# Mutating a minibinder against a zinc-binding protein

A tryptophan, with its broad aromatic ring, sits in a helix near the C-terminus of our target, a zinc-binding protein. The binder is a helical miniprotein of 76 residues.

Target: MKIRPKVGVVSCSGECCSLGTLSRVATRLILEGVRPETVTLCLPLFLAGDSGEREFAQRFPTIPVDGCHKQCAKKAIEKYSGPTAADVDVEALLEEWDEKAPEDRRVLGEADVELAERVAAEIAKRIDWVQGGQDA

Starting binder: GSHYHNPRNYARREGLFYQFEDRVRGMSLSEIYALYEEYAEALRELLIEAGVSPQEIEELMQEFRRRVEELIAELQ

In silico complex, binder last:
Amino acid sequence: MKIRPKVGVVSCSGECCSLGTLSRVATRLILEGVRPETVTLCLPLFLAGDSGEREFAQRFPTIPVDGCHKQCAKKAIEKYSGPTAADVDVEALLEEWDEKAPEDRRVLGEADVELAERVAAEIAKRIDWVQGGQDA
Amino acid sequence: GSHYHNPRNYARREGLFYQFEDRVRGMSLSEIYALYEEYAEALRELLIEAGVSPQEIEELMQEFRRRVEELIAELQ
Repeated sequence: MKIRPKVGVVSCSGECCSLGTLSRVATRLILEGVRPETVTLCLPLFLAGDSGEREFAQRFPTIPVDGCHKQCAKKAIEKYSGPTAADVDVEALLEEWDEKAPEDRRVLGEADVELAERVAAEIAKRIDWVQGGQDA
Repeated sequence: GSHYHNPRNYARREGLFYQFEDRVRGMSLSEIYALYEEYAEALRELLIEAGVSPQEIEELMQEFRRRVEELIAELQ
């Protein structure tokens, strides 16, 4: 395999809204199969001051996956580690696609799972761009 | 887009540098230079695949080399 930079992803980890659920589920899809070599970072541990999580994002390209416009994961990385390599804002993607957020906070219906898969494809594009994709 | 500080290209160079740094621990100097050639080639290929201008590629490669030289000096 060719030498490529490690890439990290950080979900906003939100539990209180369906957009947070989409971000967590899409990130899990990345880790479970779409790009299983991707490193996941833990946002709560990052915010608690863990040197390992903060140092990873300082040294390696890291992509925040935020459920909403508050961009908690992006802001955390920028505050403690440095510029993000790319980012995903689920709320912005849904707006661009003219799609509604899931109705249930935690339980995803069939259409919501398709949205999560679509979000995972967008995360995968950012991973690929970092590892050798064309700049837009 | 006329800025040379594309965050993605910065992240690519930095990521490869830190991976190189981790791998050279315990290596002989000749092994370190051989590994550097591999990583420099990988970074250049990555930037070419990404469509980065020749001028920006050269700037990124020069900084990568500078940091590697500093690391090697520290290891001696």

All structures and outcomes here are predictions of the interface, and none has been checked by experiment. Mutations are always in the binder, and each variant is made from and compared with the reference, the best design so far. The first reference is the starting binder, which has no reliable docked position.

## E14K, Y18T, E49D

Together these are predicted to destabilize the complex. The first helix has a charge reversed and a ring removed, and an acid in the second is shortened. Neither design docks convincingly, so there are no contacts to explain the result.

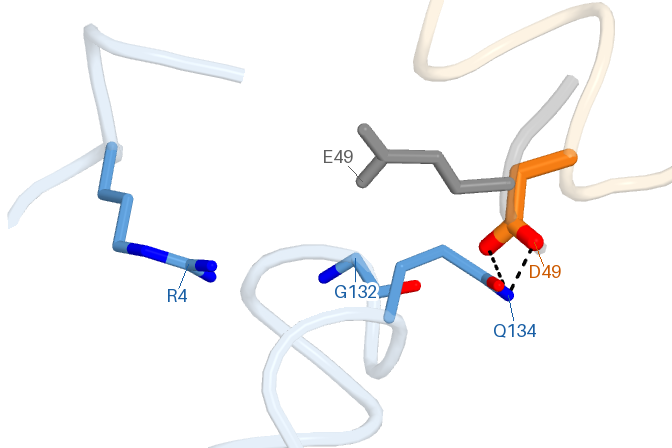
E49D near target R4, G132 and Q134, with the old side chain gray, the new one orange and target residues blue, as in all close-ups. Here and below, any dashes link polar atoms that lie close in one sampled model; a bond that most other predictions lack is treated as absent in the text.

## A42K

This mutation is expected to hurt. A long, charged side chain replaces a methyl group in the second helix, and the binder's placement stays uncertain.

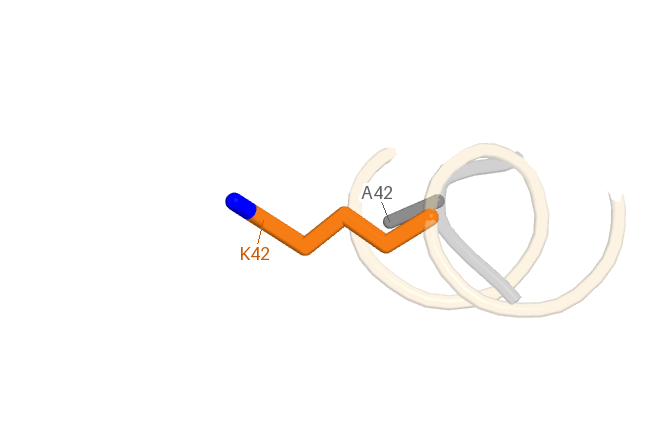
A42K in an overlay, with no target residue close enough to draw.

## L16V, Q19I, L46F

The modelled interface deteriorates. The first helix takes on β-branched residues, which generally suit helices poorly, and the second gains a ring. Without a settled pose, the cause remains open.

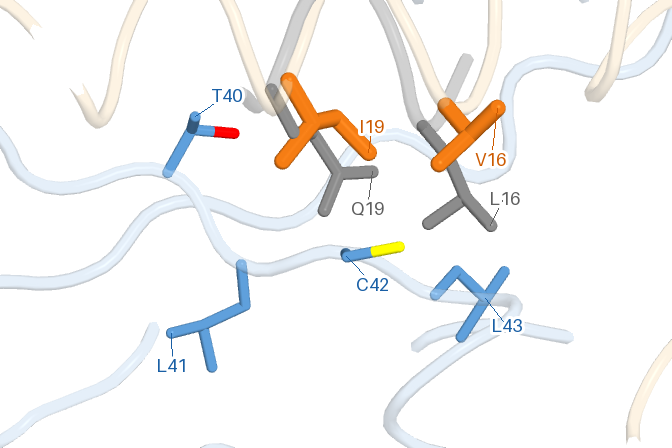
Q19I and L16V in an overlay, near target T40, L41, C42 and L43.

## Q19D, V52M

This pair is predicted to destabilize the complex. A helical amide becomes a shorter acid and a loop valine becomes methionine, with no dependable contacts before or after.

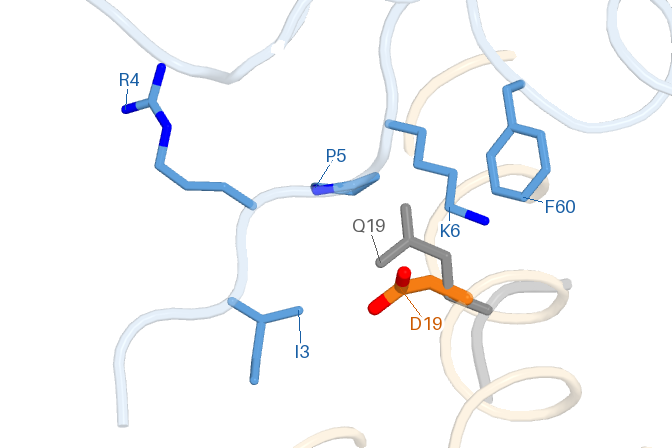
Q19D near target I3, R4, P5, K6 and F60.

## Y39L, E45K

These mutations are expected to hurt. The second helix loses a ring and trades an acid for a base, and the binder still finds no definite place on the target.

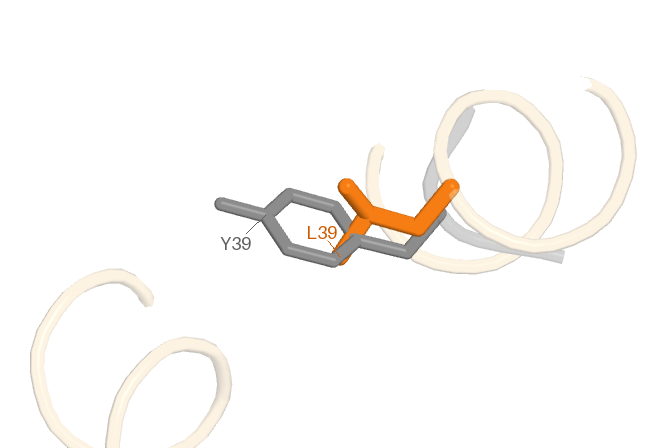
Y39L in an overlay, with no target residue close enough to draw.

## Y18G

On its own, Y18G makes the modelled interface deteriorate. Glycine removes the side chain and tends to loosen a helix. Either effect could matter, but the docking is too uncertain to tell.

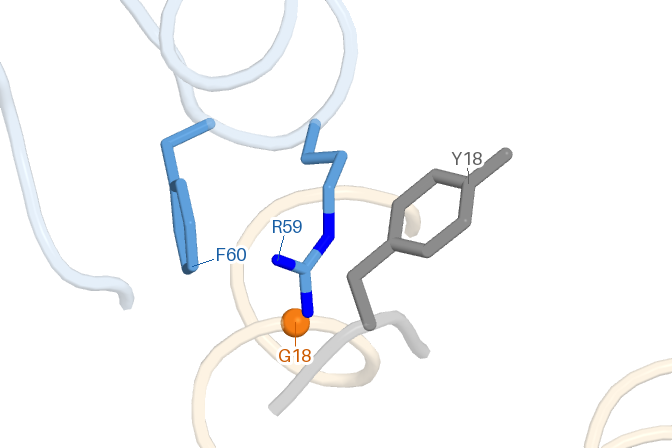
Y18G near target R59 and F60.

## E38T, E49Y

The prediction is a destabilized complex. Both mutations remove negative charge from the second helix, and neither new residue has an identifiable partner.

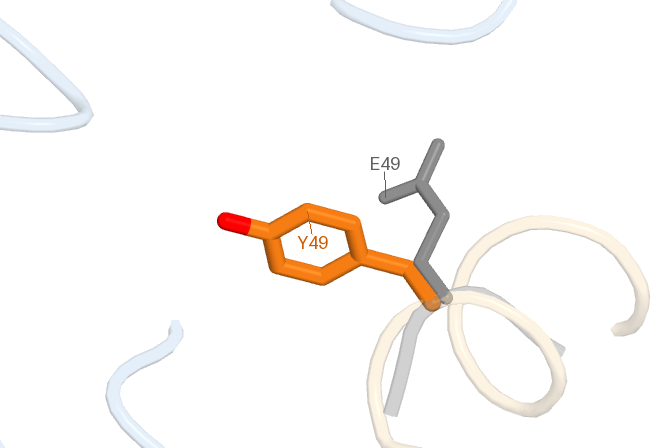
E49Y in an overlay, with no target residue close enough to draw.

## Y18E, E45K

This combination is expected to hurt, again without a trustworthy pose. Every variant so far that replaces binder Y18 has fallen behind, though only Y18G tests that position alone.

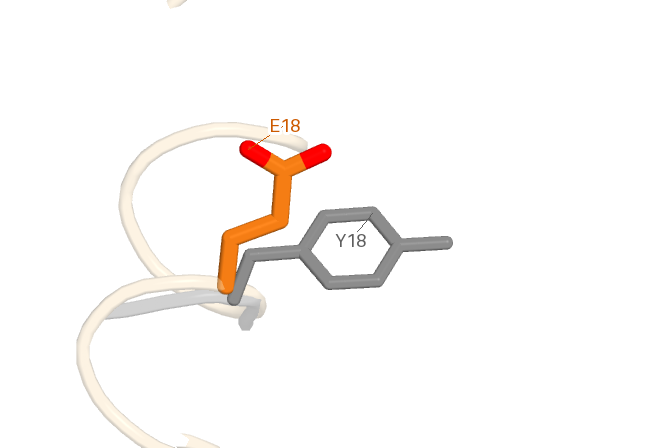
Y18E in an overlay, with no target residue close enough to draw.

## R8K, A11S

The modelled interface is essentially unchanged. These conservative swaps in the first helix keep a positive charge and a small side chain, and docking stays unresolved. The starting binder remains the reference.

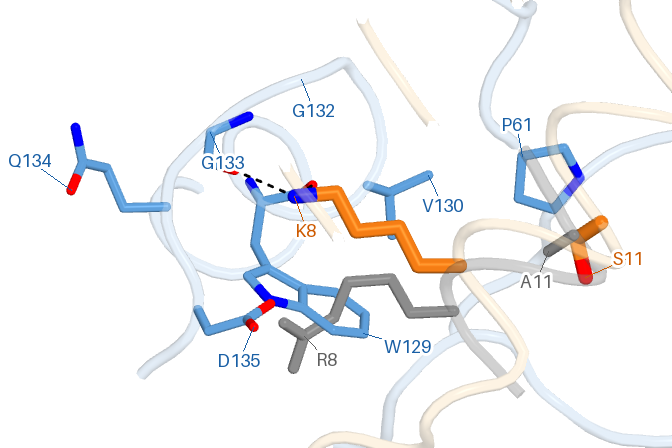
R8K and A11S near target P61, W129, V130 and G132 to D135.

## A11Q, R12M, G15A

These mutations are predicted to stabilize the complex, and the variant becomes the reference. The binder now has a well-defined pose, with all three new residues of its first helix facing the target.

Binder Q11 hydrogen-bonds to the backbone of target P83, which alanine's side chain cannot do. Binder A15 rests against target P5 and F60, offering them a methyl group while also favoring a helix more than glycine does. Binder M12 only grazes target P5 and V130 to G132, a largely uncharged patch that may suit methionine better than arginine. The credit cannot be divided among them.

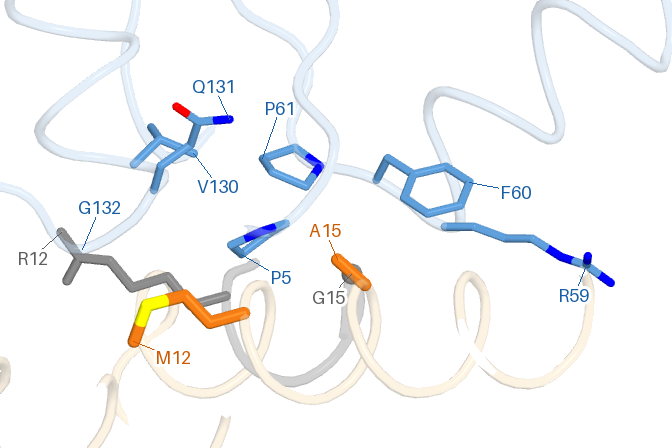
R12M and G15A near target P5, R59, F60, P61 and V130 to G132.

## Y18I, Y39L

The modelled interface deteriorates sharply, and the defined pose is lost. In the reference, binder Y18 lies against target R59 and F60, and binder Y39 against target I3. Both replacements are hydrophobic, but they probably lack the reach and flat surface of the rings. Either loss could be responsible.

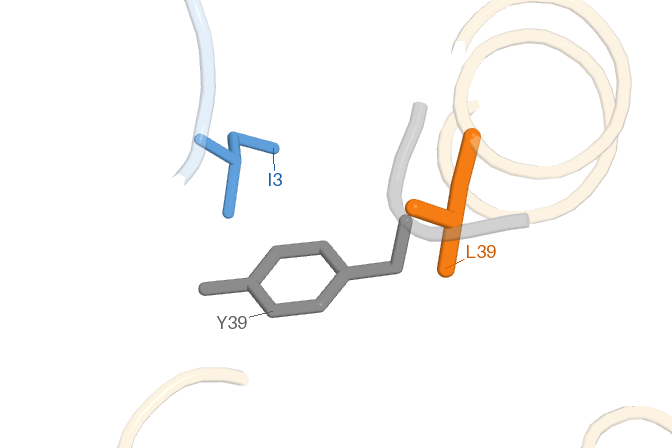
Y39L overlaid on the reference pose, near target I3.

## R8Y, E21D

This pair is expected to hurt, and docking again becomes unreliable. In the reference, binder R8 lies against target W129, hydrogen-bonds to the backbone of W129 and G133, and forms a salt bridge with target D135. Tyrosine has neither the charge nor the multiple hydrogen-bond donors of arginine. Binder E21 only brushes target R59, so R8Y is the likelier cause, although it is not tested alone.

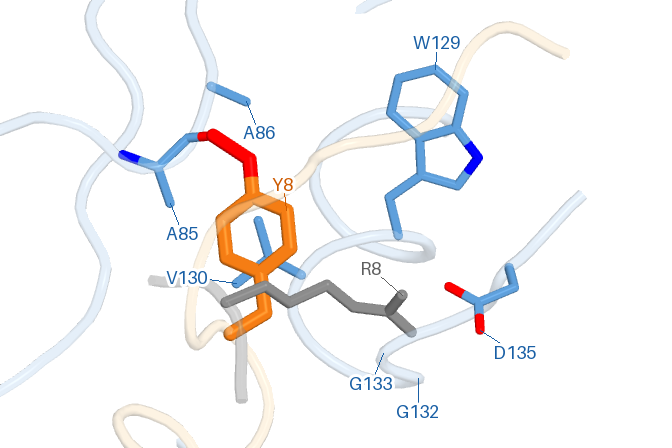
R8Y near target A85, A86, W129, V130, G132, G133 and D135.

## P7V, P54E

Replacing these prolines is predicted to stabilize the complex, and both mutations are carried forward. Binder P7 has no lasting contact, whereas V7 nestles against target P83 and A85, small nonpolar residues that suit a compact hydrophobic partner. Binder H5 also comes to rest on target W129. Position 54, in the binder's third helix, makes no regular contact before or after, so any contribution is probably indirect.

The salt bridge between binder R8 and target D135 disappears despite the gain, which suggests that it is dispensable.

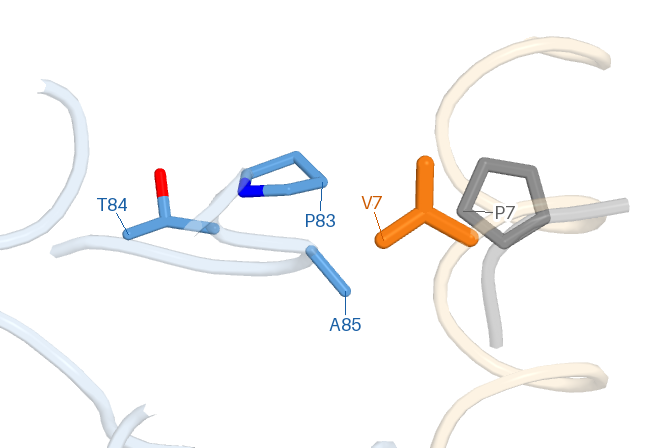
P7V near target P83, T84 and A85.

## V7L, Q19W

These larger side chains are expected to hurt badly, and the binder no longer holds a clear position. In the reference, binder Q19 hydrogen-bonds to the backbone of target R4 and K6 while fitting against target P5, K6 and F60. Tryptophan cannot reproduce that amide's bonding and may be too bulky. Leucine could also crowd the spot that binder V7 fills at target P83 and A85, so the blame may be shared.

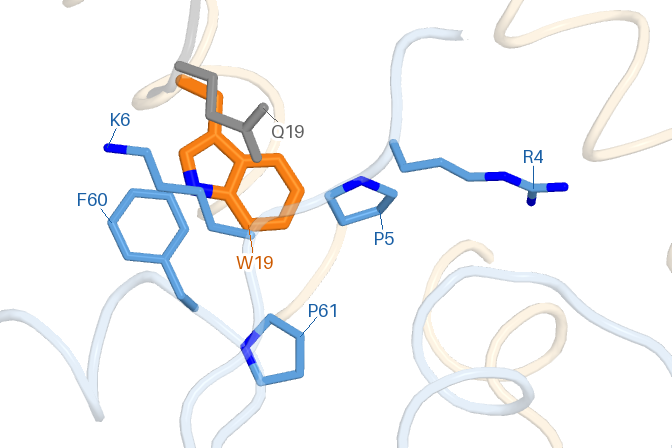
Q19W overlaid on the reference pose, near target R4, P5, K6, F60 and P61.

## L16M, E21R

The modelled interface improves, and this variant becomes the reference. Binder L16 contacts target P5, while the longer, flexible M16 reaches target I3 as well. Binder E21 has no persistent partner in the outgoing reference, and R21 sits near target R59, a pairing of like charges that should be unfavorable.

Some packing is also lost: binder Q11 leaves target P61, and binder M12 and A15 leave target P5. The methionine's added reach is a plausible source of the gain, but it is not isolated.

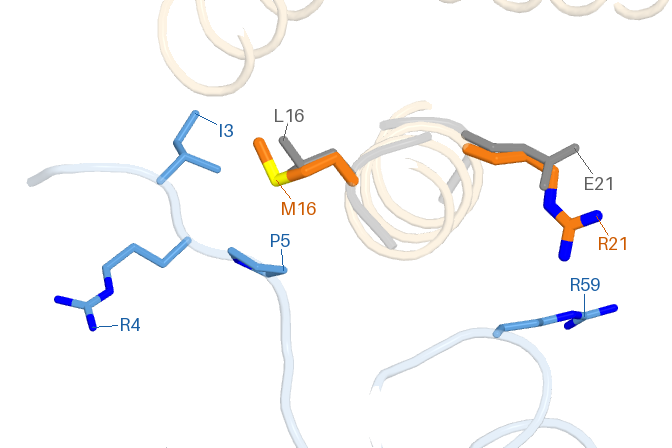
L16M and E21R near target I3, R4, P5 and R59.

## R13M

This single mutation is predicted to stabilize the complex and is kept. Neither side chain at this position in the first helix stays in touch with the target. The new contacts are at the binder's N-terminus, where H3 settles against target R126 and W129, and Y4 forms a backbone-to-backbone hydrogen bond with target A85. The effect appears indirect, and the contacts do not reveal how it arises.

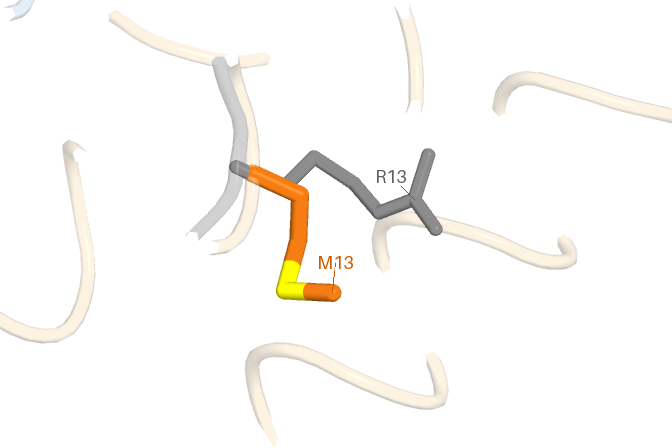
R13M, with no target residue close enough to draw.

## Y18F, L46F

The modelled interface deteriorates, so the reference stands. Binder F18 keeps the tyrosine's contacts with target R59 and F60. In the second helix, L46 lightly touches target I3 to P5, Q131 and G132, whereas F46 presses on G132 alone.

Binder M12 regains target P5 but loses G132, binder M16 loses target P5, and binder H3 loses target R126. The new ring at 46 may displace its neighbors, though a cost from the missing hydroxyl at 18 cannot be excluded.

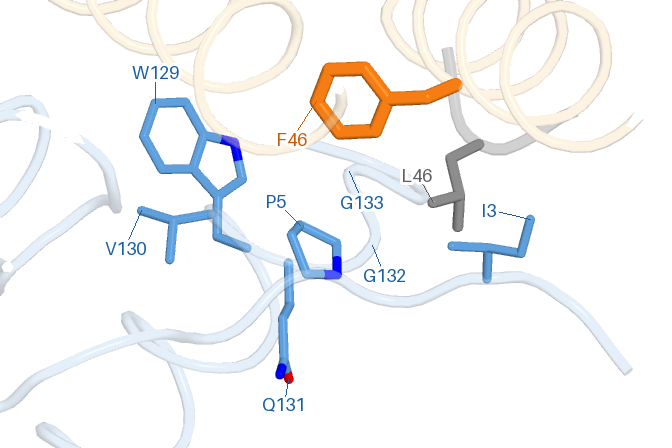
L46F near target I3, P5 and W129 to G133.

## What the predictions favor

The best design carries P7V, A11Q, R12M, R13M, G15A, L16M, E21R and P54E. Its modelled interface is well defined and greatly improved over the start.

Final binder: GSHYHNVRNYQMMEAMFYQFRDRVRGMSLSEIYALYEEYAEALRELLIEAGVSEQEIEELMQEFRRRVEELIAELQ

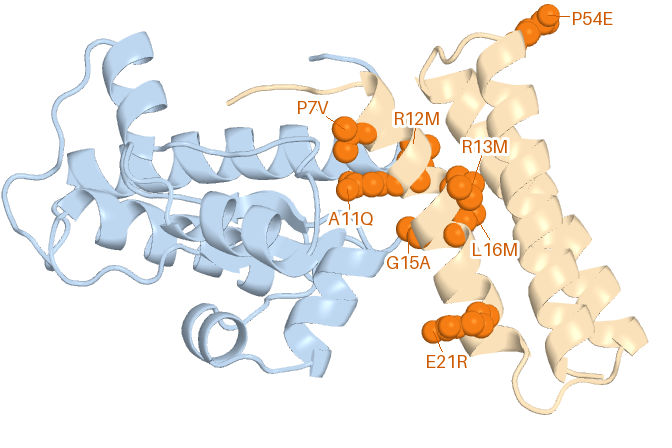
The final complex, with the target pale blue, the binder pale orange and side chains that differ from the start as orange spheres.

The predictions favor a binder whose first helix combines nonpolar packing with hydrogen bonds to exposed target backbone. Arginine at binder position 8 lies on target W129 and V130 and bonds to the backbone of W129 and G133. Glutamines at 11 and 19 reach the backbone of target P83 and of R4 and K6, respectively. The binder's N-terminus adds histidines against target W129 and hydrogen bonds to target A85 and D87.

For packing, the favored residues are valine at 7 against target P83 and A85, alanine at 15 against target P5 and F60, and tyrosine at 18 against target R59 and F60. Flexible methionines fit at 12, beside target Q131 and G132, and at 16, along target I3 to P5. From the second helix, binder E38, Y39 and A42 surround target I3, E49 forms a salt bridge with target K2, and A50 bonds backbone to backbone with target G132.

The predictions argue against replacing the hydrogen-bonding side chains at binder 8 and 19 with rings, giving up the tyrosines at 18 and 39, or adding bulk at 42 and 46. Most of these warnings come from combined mutations, so they apply less certainly to any one position.